Researcher: The target is an acyl carrier protein from Sphingomonadales: MSSDPQTGSVVETSATDTDATLRAILRDVLALDAAKVASFDADTGLFGYLPELDSMAVAGLLTEMEDRLDIIIDDDEVDGEMLETYGALLAFSEAKRGQ

The starting nanobody, numbered sequentially along the chain, is: DVQLVESGGGLVQAGGSLRVSCAASGRFFSALDMGWFRQAPGKEREFVAAITSGGGSTYYADSVKGRFTISRDSAKNTVYLQMNSLKPEDTAVYYCAAVFFLDDPYITDEDEYDYWGQGTQVTVSS

Structure prediction before any mutation:
């Protein structure tokens, strides 16, 4: 349990840190530099923008997300929008973990 | 990972019909865009038909339009190509291909497809 040091409000710990886990998944699956992955922001393009995330990487990435985020991704939830930017993928992951 | 296996090829007389199938294994079949390509002896591989994920929009080469129908059965992870009014010119090895998230302008471009089967021979006798 941690708190926000600026206001004293509750700050979630690394157990809710989907952002950090998702960066690690992308790094490991796509063999990216840690510094590159750390630089991603919400607008960072993924599918169609990162050469390493091609169509052949998609199923492997989603499978690792299921394993490491402990979520279930249904086939009909998979589309280009969820993989378009880092922000979209993070939002999808957070929504799935909240279930 | 995605693996594709074609079946249903064979010998058929001109004017006849044949259905070839492409069974997909692996996860996330419903999200794949799927296509059929063919290669006749001594010729380059050419686009035949495609079906997109989601709504299932279909596309056909002019040479097969009206004679061939592509369809998919998500429960069986399978794509079909129903070939009617077959001509000797349809003789070829038919390949199933797949890819995630293909844009419409590129649906006929074989270089955009990442997963390929080994092919099934269709021979149309005169």
């Amino acid at each position: 349990m941690s708190s926000d040091p600026q206001t004293g409000s509750v700050v979630e710990t690394s157990a809710t840190d989907t952002d950090a886990t998702l960066r690690a998944i992308l790094r490991d699956v796509l063999a990216l530099d840690a510094a590159k992955v750390a630089s991603f922001d919400a607008d960072t393009g993924l599918f169609g923008y990162l050469p390493e995330l091609d169509s052949m990487a998609v199923a492997g990435l989603l499978t690792e997300m299921e394993d490491r985020l402990d979520i279930i991704i249904d086939d009909d939830e998979v589309d280009g929008e969820m993989l378009e930017t880092y922000g979209a993928l993070l939002a999808f992951s957070e929504a799935k973990r909240g279930q | 990972d995605v693996q594709l296996v074609e079946s249903g090829g064979g010998l058929v007389q001109a004017g006849g019909s044949l259905r070839v199938s492409c069974a997909a294994s692996g996860r996330f079949f419903s999200a794949l865009d799927m296509g059929w390509f063919r290669q006749a002896p001594g010729k380059e591989r050419e686009f035949v038909a495609a079906i997109t994920s989601g709504g299932g929009s279909t596309y056909y080469a002019d040479s097969v339009k009206g004679r061939f129908t592509i369809s998919r059965d998500s429960a069986k992870n399978t794509v079909y190509l129903q070939m009617n009014s077959l001509k000797p010119e349809d003789t070829a090895v038919y390949y199933c291909a797949a890819v995630f998230f293909l844009d419409d302008p590129y649906i006929t471009d074989e270089d955009e497809y990442d997963y390929w089967g080994q092919g099934t021979q269709v021979t149309v006798s005169s």

Modeller: All structures and outcomes here are computed, not measured, with each effect coming from a comparison of predicted interfaces.

Researcher: The first mutant is D114A, in CDR3. Asp114 hydrogen-bonds to the target's Ser55 and rests against its Met56. What happens?

Modeller: The replacement is predicted to be advantageous and is carried forward. Alanine only grazes those residues, so the hydrogen bond seems dispensable. Removing a negative charge may suit this acidic target.

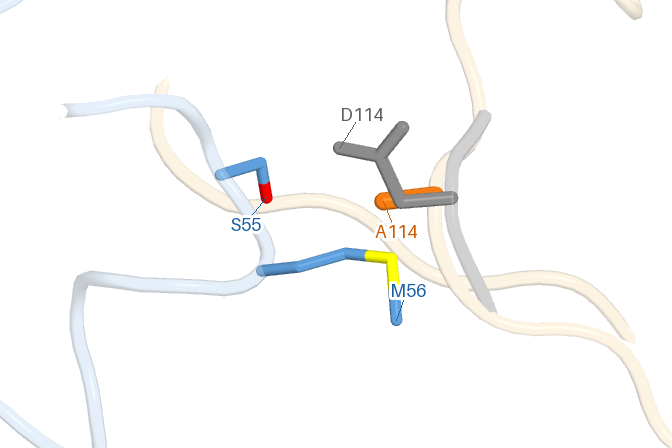
D114A beside the target's Ser55 and Met56, with the old side chain gray, the new one orange and target residues blue. The close-ups each come from a single predicted structure, whose polar contacts are dashed; a bond that most other predictions lack is treated as absent in the text.

Researcher: What about S30K, F101W and Y115H together? On the target, Ser30 in CDR1 contacts Asp75. In CDR3, Phe101 lies against a largely hydrophobic patch of Phe47, Val58, Val78, Asp79, Gly80 and Leu83, while Tyr115 touches Met56 and hydrogen-bonds to the backbone of Ser55 and Met56.

Modeller: This scores below the best design so far. Trp101 covers the same patch and Lys30 forms a salt bridge with the target's Asp76, but the backbone hydrogen bonds at positions 30 and 115 disappear. Those losses may contribute, though no single replacement can be blamed.

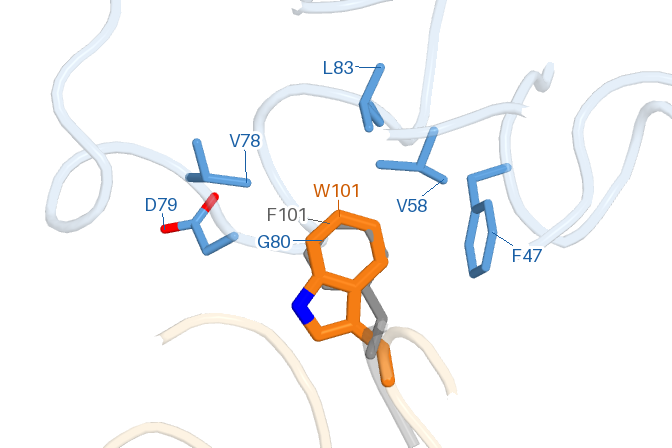
F101W with the target's Phe47, Val58, Val78 and Leu83.

Researcher: And F101N alone, putting a small polar group on that patch?

Modeller: Computed binding goes down. Asn101 makes no lasting contact, and the binder's Leu102 picks up the target's Phe47, Asp79 and Leu83. An amide is probably a poor partner for so greasy a surface.

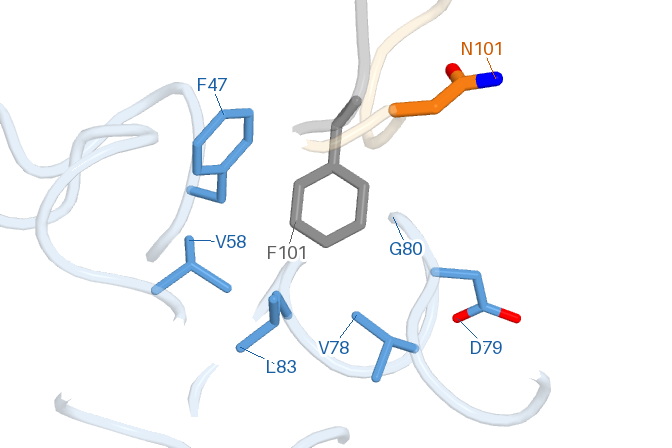
F101N with the target's Phe47, Val58, Val78 and Leu83.

Researcher: Next are R27T, F28G and V99I. In CDR1, Arg27 forms a salt bridge with the target's Glu66 and bonds to its Ile73 backbone, while Phe28 nestles against its Ala59, Leu62, Ile73, Asp75 and Val78. Val99 in CDR3 brushes the target's Ser55.

Modeller: The combination is predicted to be severely damaging. The binder cannot be placed reliably, so the new contacts are unknown. Removing both a charge pair and a large hydrophobic ring is a plausible cause.

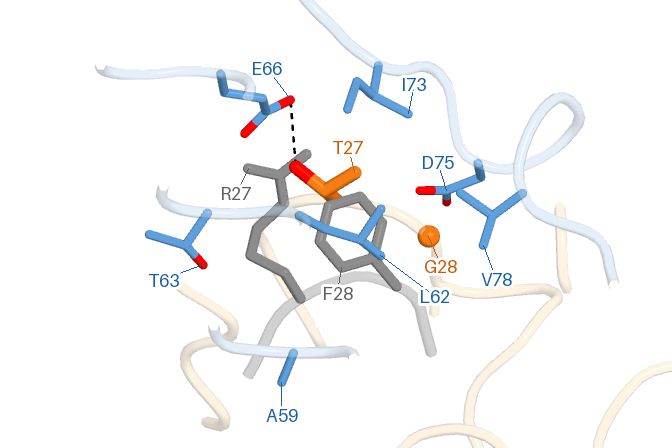
F28G and R27T with the target's Leu62, Glu66 and Ile73.

Researcher: How does F101I fare, keeping a hydrophobic side chain on the patch around the target's Phe47?

Modeller: It scores below the best design so far. Isoleucine retains the target's Phe47, Asp79, Gly80 and Leu83 but misses Val58 and Val78, and the binder's Tyr115 loses its hydrogen bonds. Reach and shape appear to matter alongside hydrophobicity.

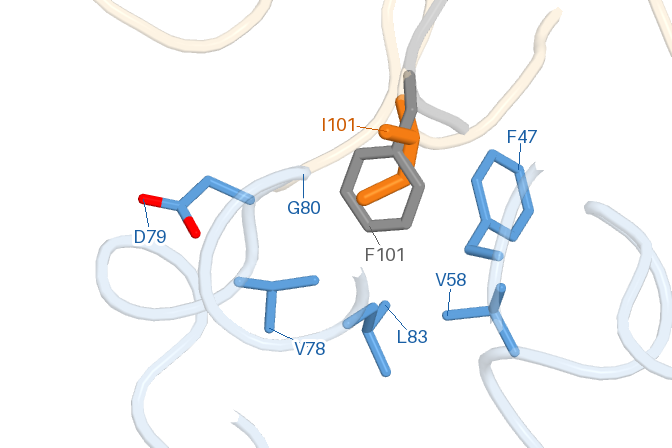
F101I with the target's Phe47, Val58 and Val78.

Researcher: Consider F28Y, F100R and F101L. Phe28 and Phe101 occupy their hydrophobic patches. Phe100, in CDR3, contacts the target's Ser55, Val58 and Ala59, and its backbone hydrogen-bonds to Ser55.

Modeller: Computed binding drops sharply, and no trustworthy arrangement emerges. Arginine may put a charge against nonpolar surface, but with all these rings altered together, the cause cannot be isolated.

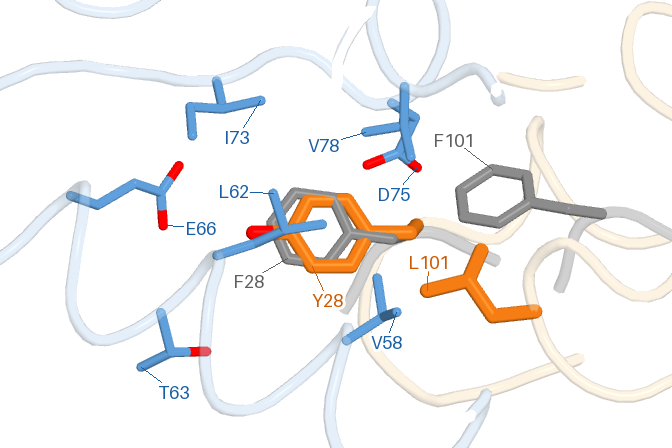
F28Y and F101L with the target's Val58, Leu62 and Val78.

Researcher: What of R27Y, S30D and Y115R? The original residues engage the target's Glu66 and Ile73, its Asp75, and its Ser55 and Met56, respectively.

Modeller: This is predicted to be strongly deleterious. Tyr27 leans on the target's Thr63 with no salt bridge, Asp30 brings negative charge close to its Asp75, and Arg115 keeps Met56 but loses the Ser55 bond. Lost attraction and added repulsion probably combine.

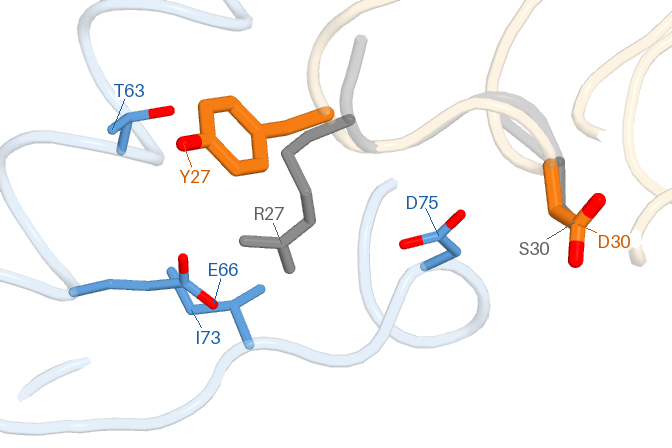
R27Y and S30D with the target's Thr63, Glu66, Ile73 and Asp75.

Researcher: Now S30G, G54K and D104P. Ser30 touches the target's Asp75 and bonds to it through its own backbone. Gly54 in CDR2 and Asp104 in CDR3 have no persistent target contacts.

Modeller: This mutant scores above the best design so far and takes its place. Gly30 keeps the backbone bond, Lys54 hydrogen-bonds to the target's Asp76 backbone, and Pro104 stays clear. Meanwhile, the binder's Phe28 and Phe29 loosen from Asp75, and its Tyr115 loses the Met56 bond. A more positive charge or a stiffer CDR3 could help, but credit cannot be apportioned.

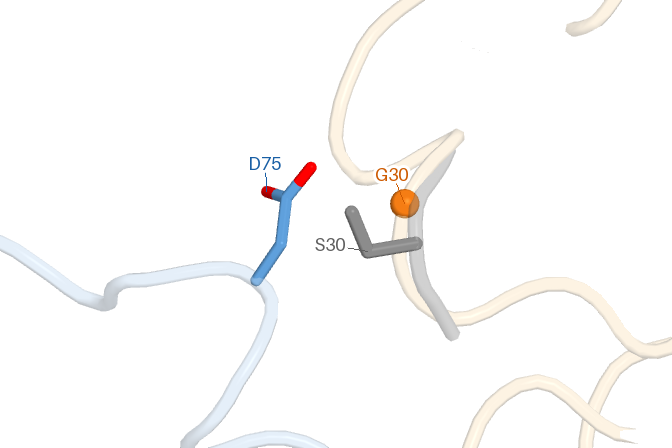
S30G beside the target's Asp75.

Researcher: What does F28H do? Phe28 now sits against the target's Ala59, Leu62, Ile73 and Val78.

Modeller: It is predicted to be deleterious. Histidine hydrogen-bonds to the target's Glu66, Asp75 and Ile73 backbone, and the binder's Arg27 gains a salt bridge to Asp67. However, contact with Ala59 and Val78 is gone, suggesting that polar bonds do not repay the lost hydrophobic coverage.

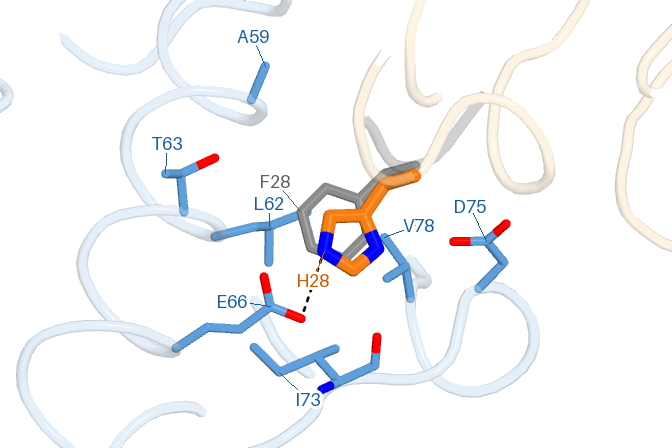
F28H with the target's Ala59, Glu66, Asp75 and Val78.

Researcher: And F100W, enlarging the ring that lies on the target's Val58 and Ala59, beside Ser55?

Modeller: Computed binding goes down. Tryptophan touches those residues and bonds to the Ser55 backbone, but the binder's Phe101 loses the target's Val58. The bigger ring may crowd its neighbour.

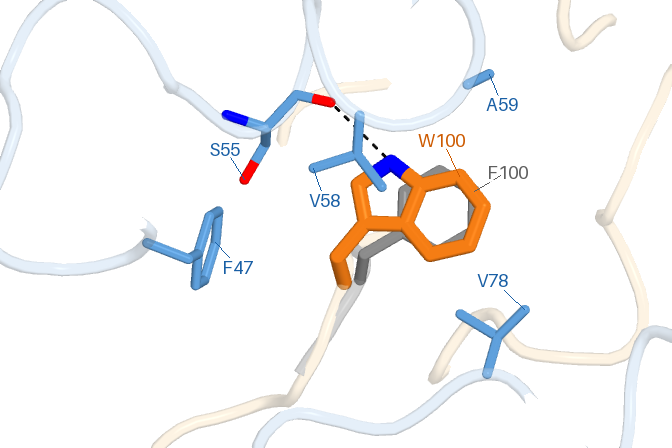
F100W with the target's Ser55, Val58 and Ala59.

Researcher: Take F28Y, G30S and K54R. Phe28 covers the patch around the target's Leu62, while Gly30 bonds to its Asp75 and Lys54 to its Asp76 backbone.

Modeller: The set scores below the best design so far. Tyr28 bonds to the target's Glu66 and touches Asp75 but leaves Val78. Ser30 adds a bond to Asp75, while Arg54 has no stable partner. The added hydrogen bonds apparently fail to offset these losses.

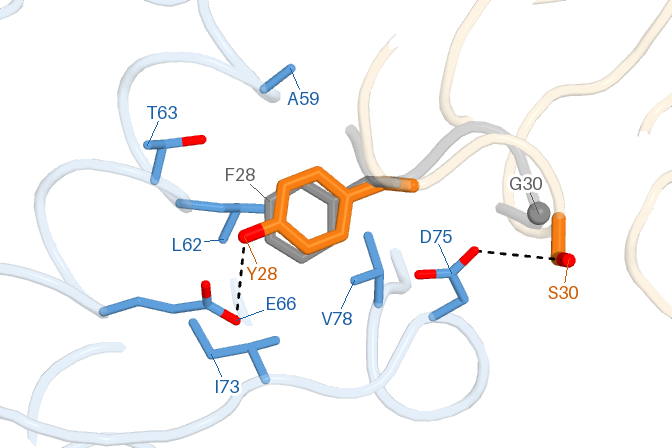
F28Y and G30S with the target's Glu66, Asp75 and Val78.

Researcher: What about F29K, T52L and G55D? Phe29 in CDR1 only skims the target's Asp75, and the binder's Thr52 and Gly55, in CDR2, make no regular contact.

Modeller: They are predicted to be beneficial, giving a new best design so far. Lys29 still just skims Asp75, the other two remain unengaged, and the binder's Lys54 loses its Asp76 bond. The contacts do not explain the gain.

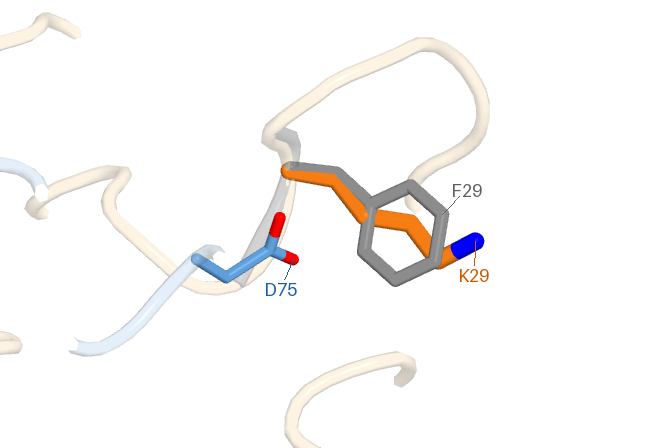
F29K beside the target's Asp75.

Researcher: Then F28G, V99I and A114G? Phe28 spans the patch from the target's Ala59 to Val78. Val99 lightly meets its Ser55, and Ala114 its Ser55 and Met56.

Modeller: This scores far below the best design so far. Gly28 scarcely reaches the target's Leu62 and Asp75, and Gly114 only grazes Met56. Ile99 settles against Ser55 and the binder's Arg27 against Ala59, but these probably cannot make up for the missing ring.

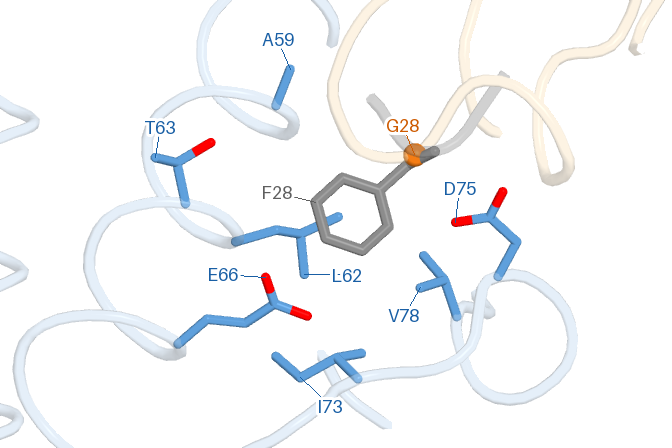
F28G with the target's Ala59, Leu62, Ile73 and Val78.

Researcher: How about F28Y, G30S and F100V? Phe28 and Gly30 engage the target's Leu62 patch and Asp75, while Phe100 covers its Ser55, Val58 and Ala59.

Modeller: Computed binding falls steeply, leaving the placement uncertain. The first two replacements did less harm alongside K54R, which points to valine being too short at position 100, although the backgrounds differ.

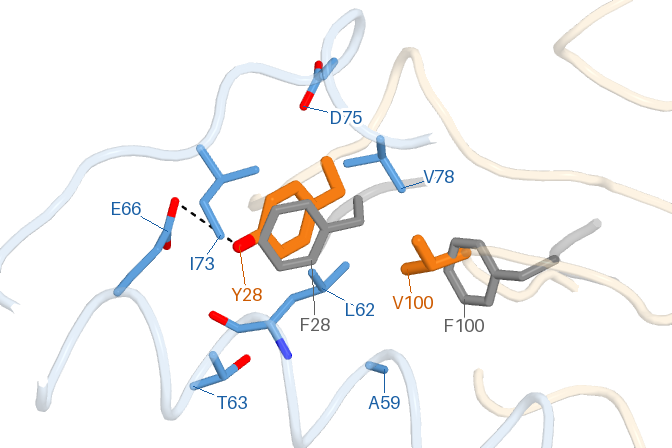
F28Y and F100V with the target's Ala59, Leu62 and Val78.

Researcher: And F28L alone, offering an aliphatic side chain to the target's Ala59, Leu62, Ile73 and Val78?

Modeller: It is predicted to be highly damaging, with no dependable binding geometry. Since leucine is also hydrophobic, this patch seems to need phenylalanine's size and flat shape.

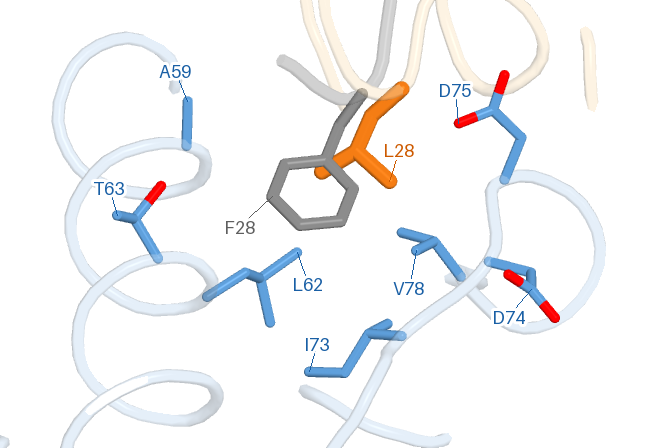
F28L with the target's Ala59, Leu62, Ile73 and Val78.

Researcher: What happens with K29N, A31N and F101L? Lys29 brushes the target's Asp75, Ala31 in CDR1 touches its Val78, and Phe101 covers its Phe47 patch.

Modeller: Computed binding goes down substantially. Asn29 makes no consistent contact, while Asn31 keeps Val78 and bonds to the Asp75 backbone. Leu101 retains the target's Phe47, Asp79 and Gly80 but loses Val58, Val78 and Leu83. That echoes F101I and probably contributes.

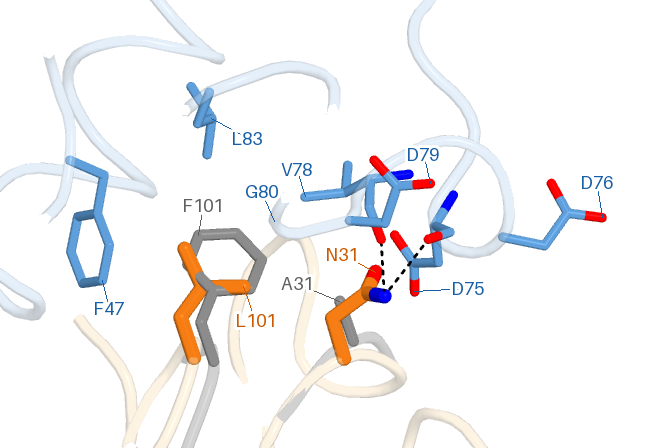
F101L and A31N with the target's Phe47, Asp75, Val78 and Leu83.

Researcher: Which design is best overall?

Modeller: The one carrying F29K, S30G, T52L, G54K, G55D, D104P and D114A. It scores far above the start, with a confidently predicted interface: DVQLVESGGGLVQAGGSLRVSCAASGRFKGALDMGWFRQAPGKEREFVAAILSKDGSTYYADSVKGRFTISRDSAKNTVYLQMNSLKPEDTAVYYCAAVFFLDPPYITDEDEYAYWGQGTQVTVSS

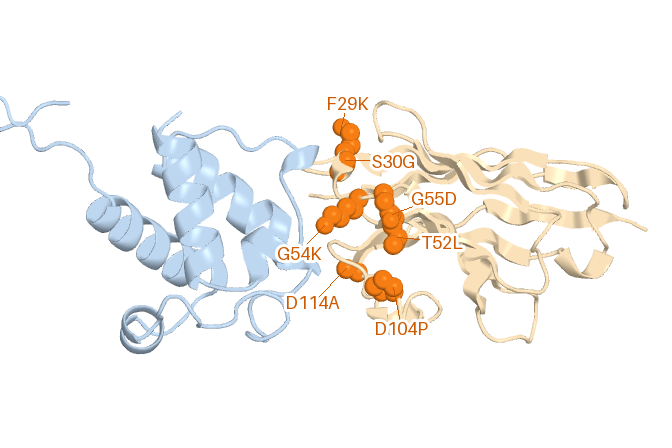
The final complex, with the target pale blue, the binder pale orange and side chains that differ from the start as orange spheres.

Researcher: What does this target want from a binder?

Modeller: The predictions favor phenylalanine at binder positions 28, 100 and 101. On the target, Phe28 covers Ala59, Leu62, Ile73 and Val78; Phe100 covers Ser55, Val58 and Ala59; and Phe101 spans the patch from Phe47 to Leu83. Every mutant altering one of these rings scores lower, even when it adds hydrogen bonds.

Around that core, the favored design pairs Arg27 with the target's Glu66, Gly30's backbone with Asp75, Ala31 with Val78 and Tyr115 with Met56, though these preferences are not isolated. Alanine is favored over aspartate at binder position 114. The predictions argue against negative charge beside the target's Asp75, and against making the core phenylalanines smaller, bulkier or more polar.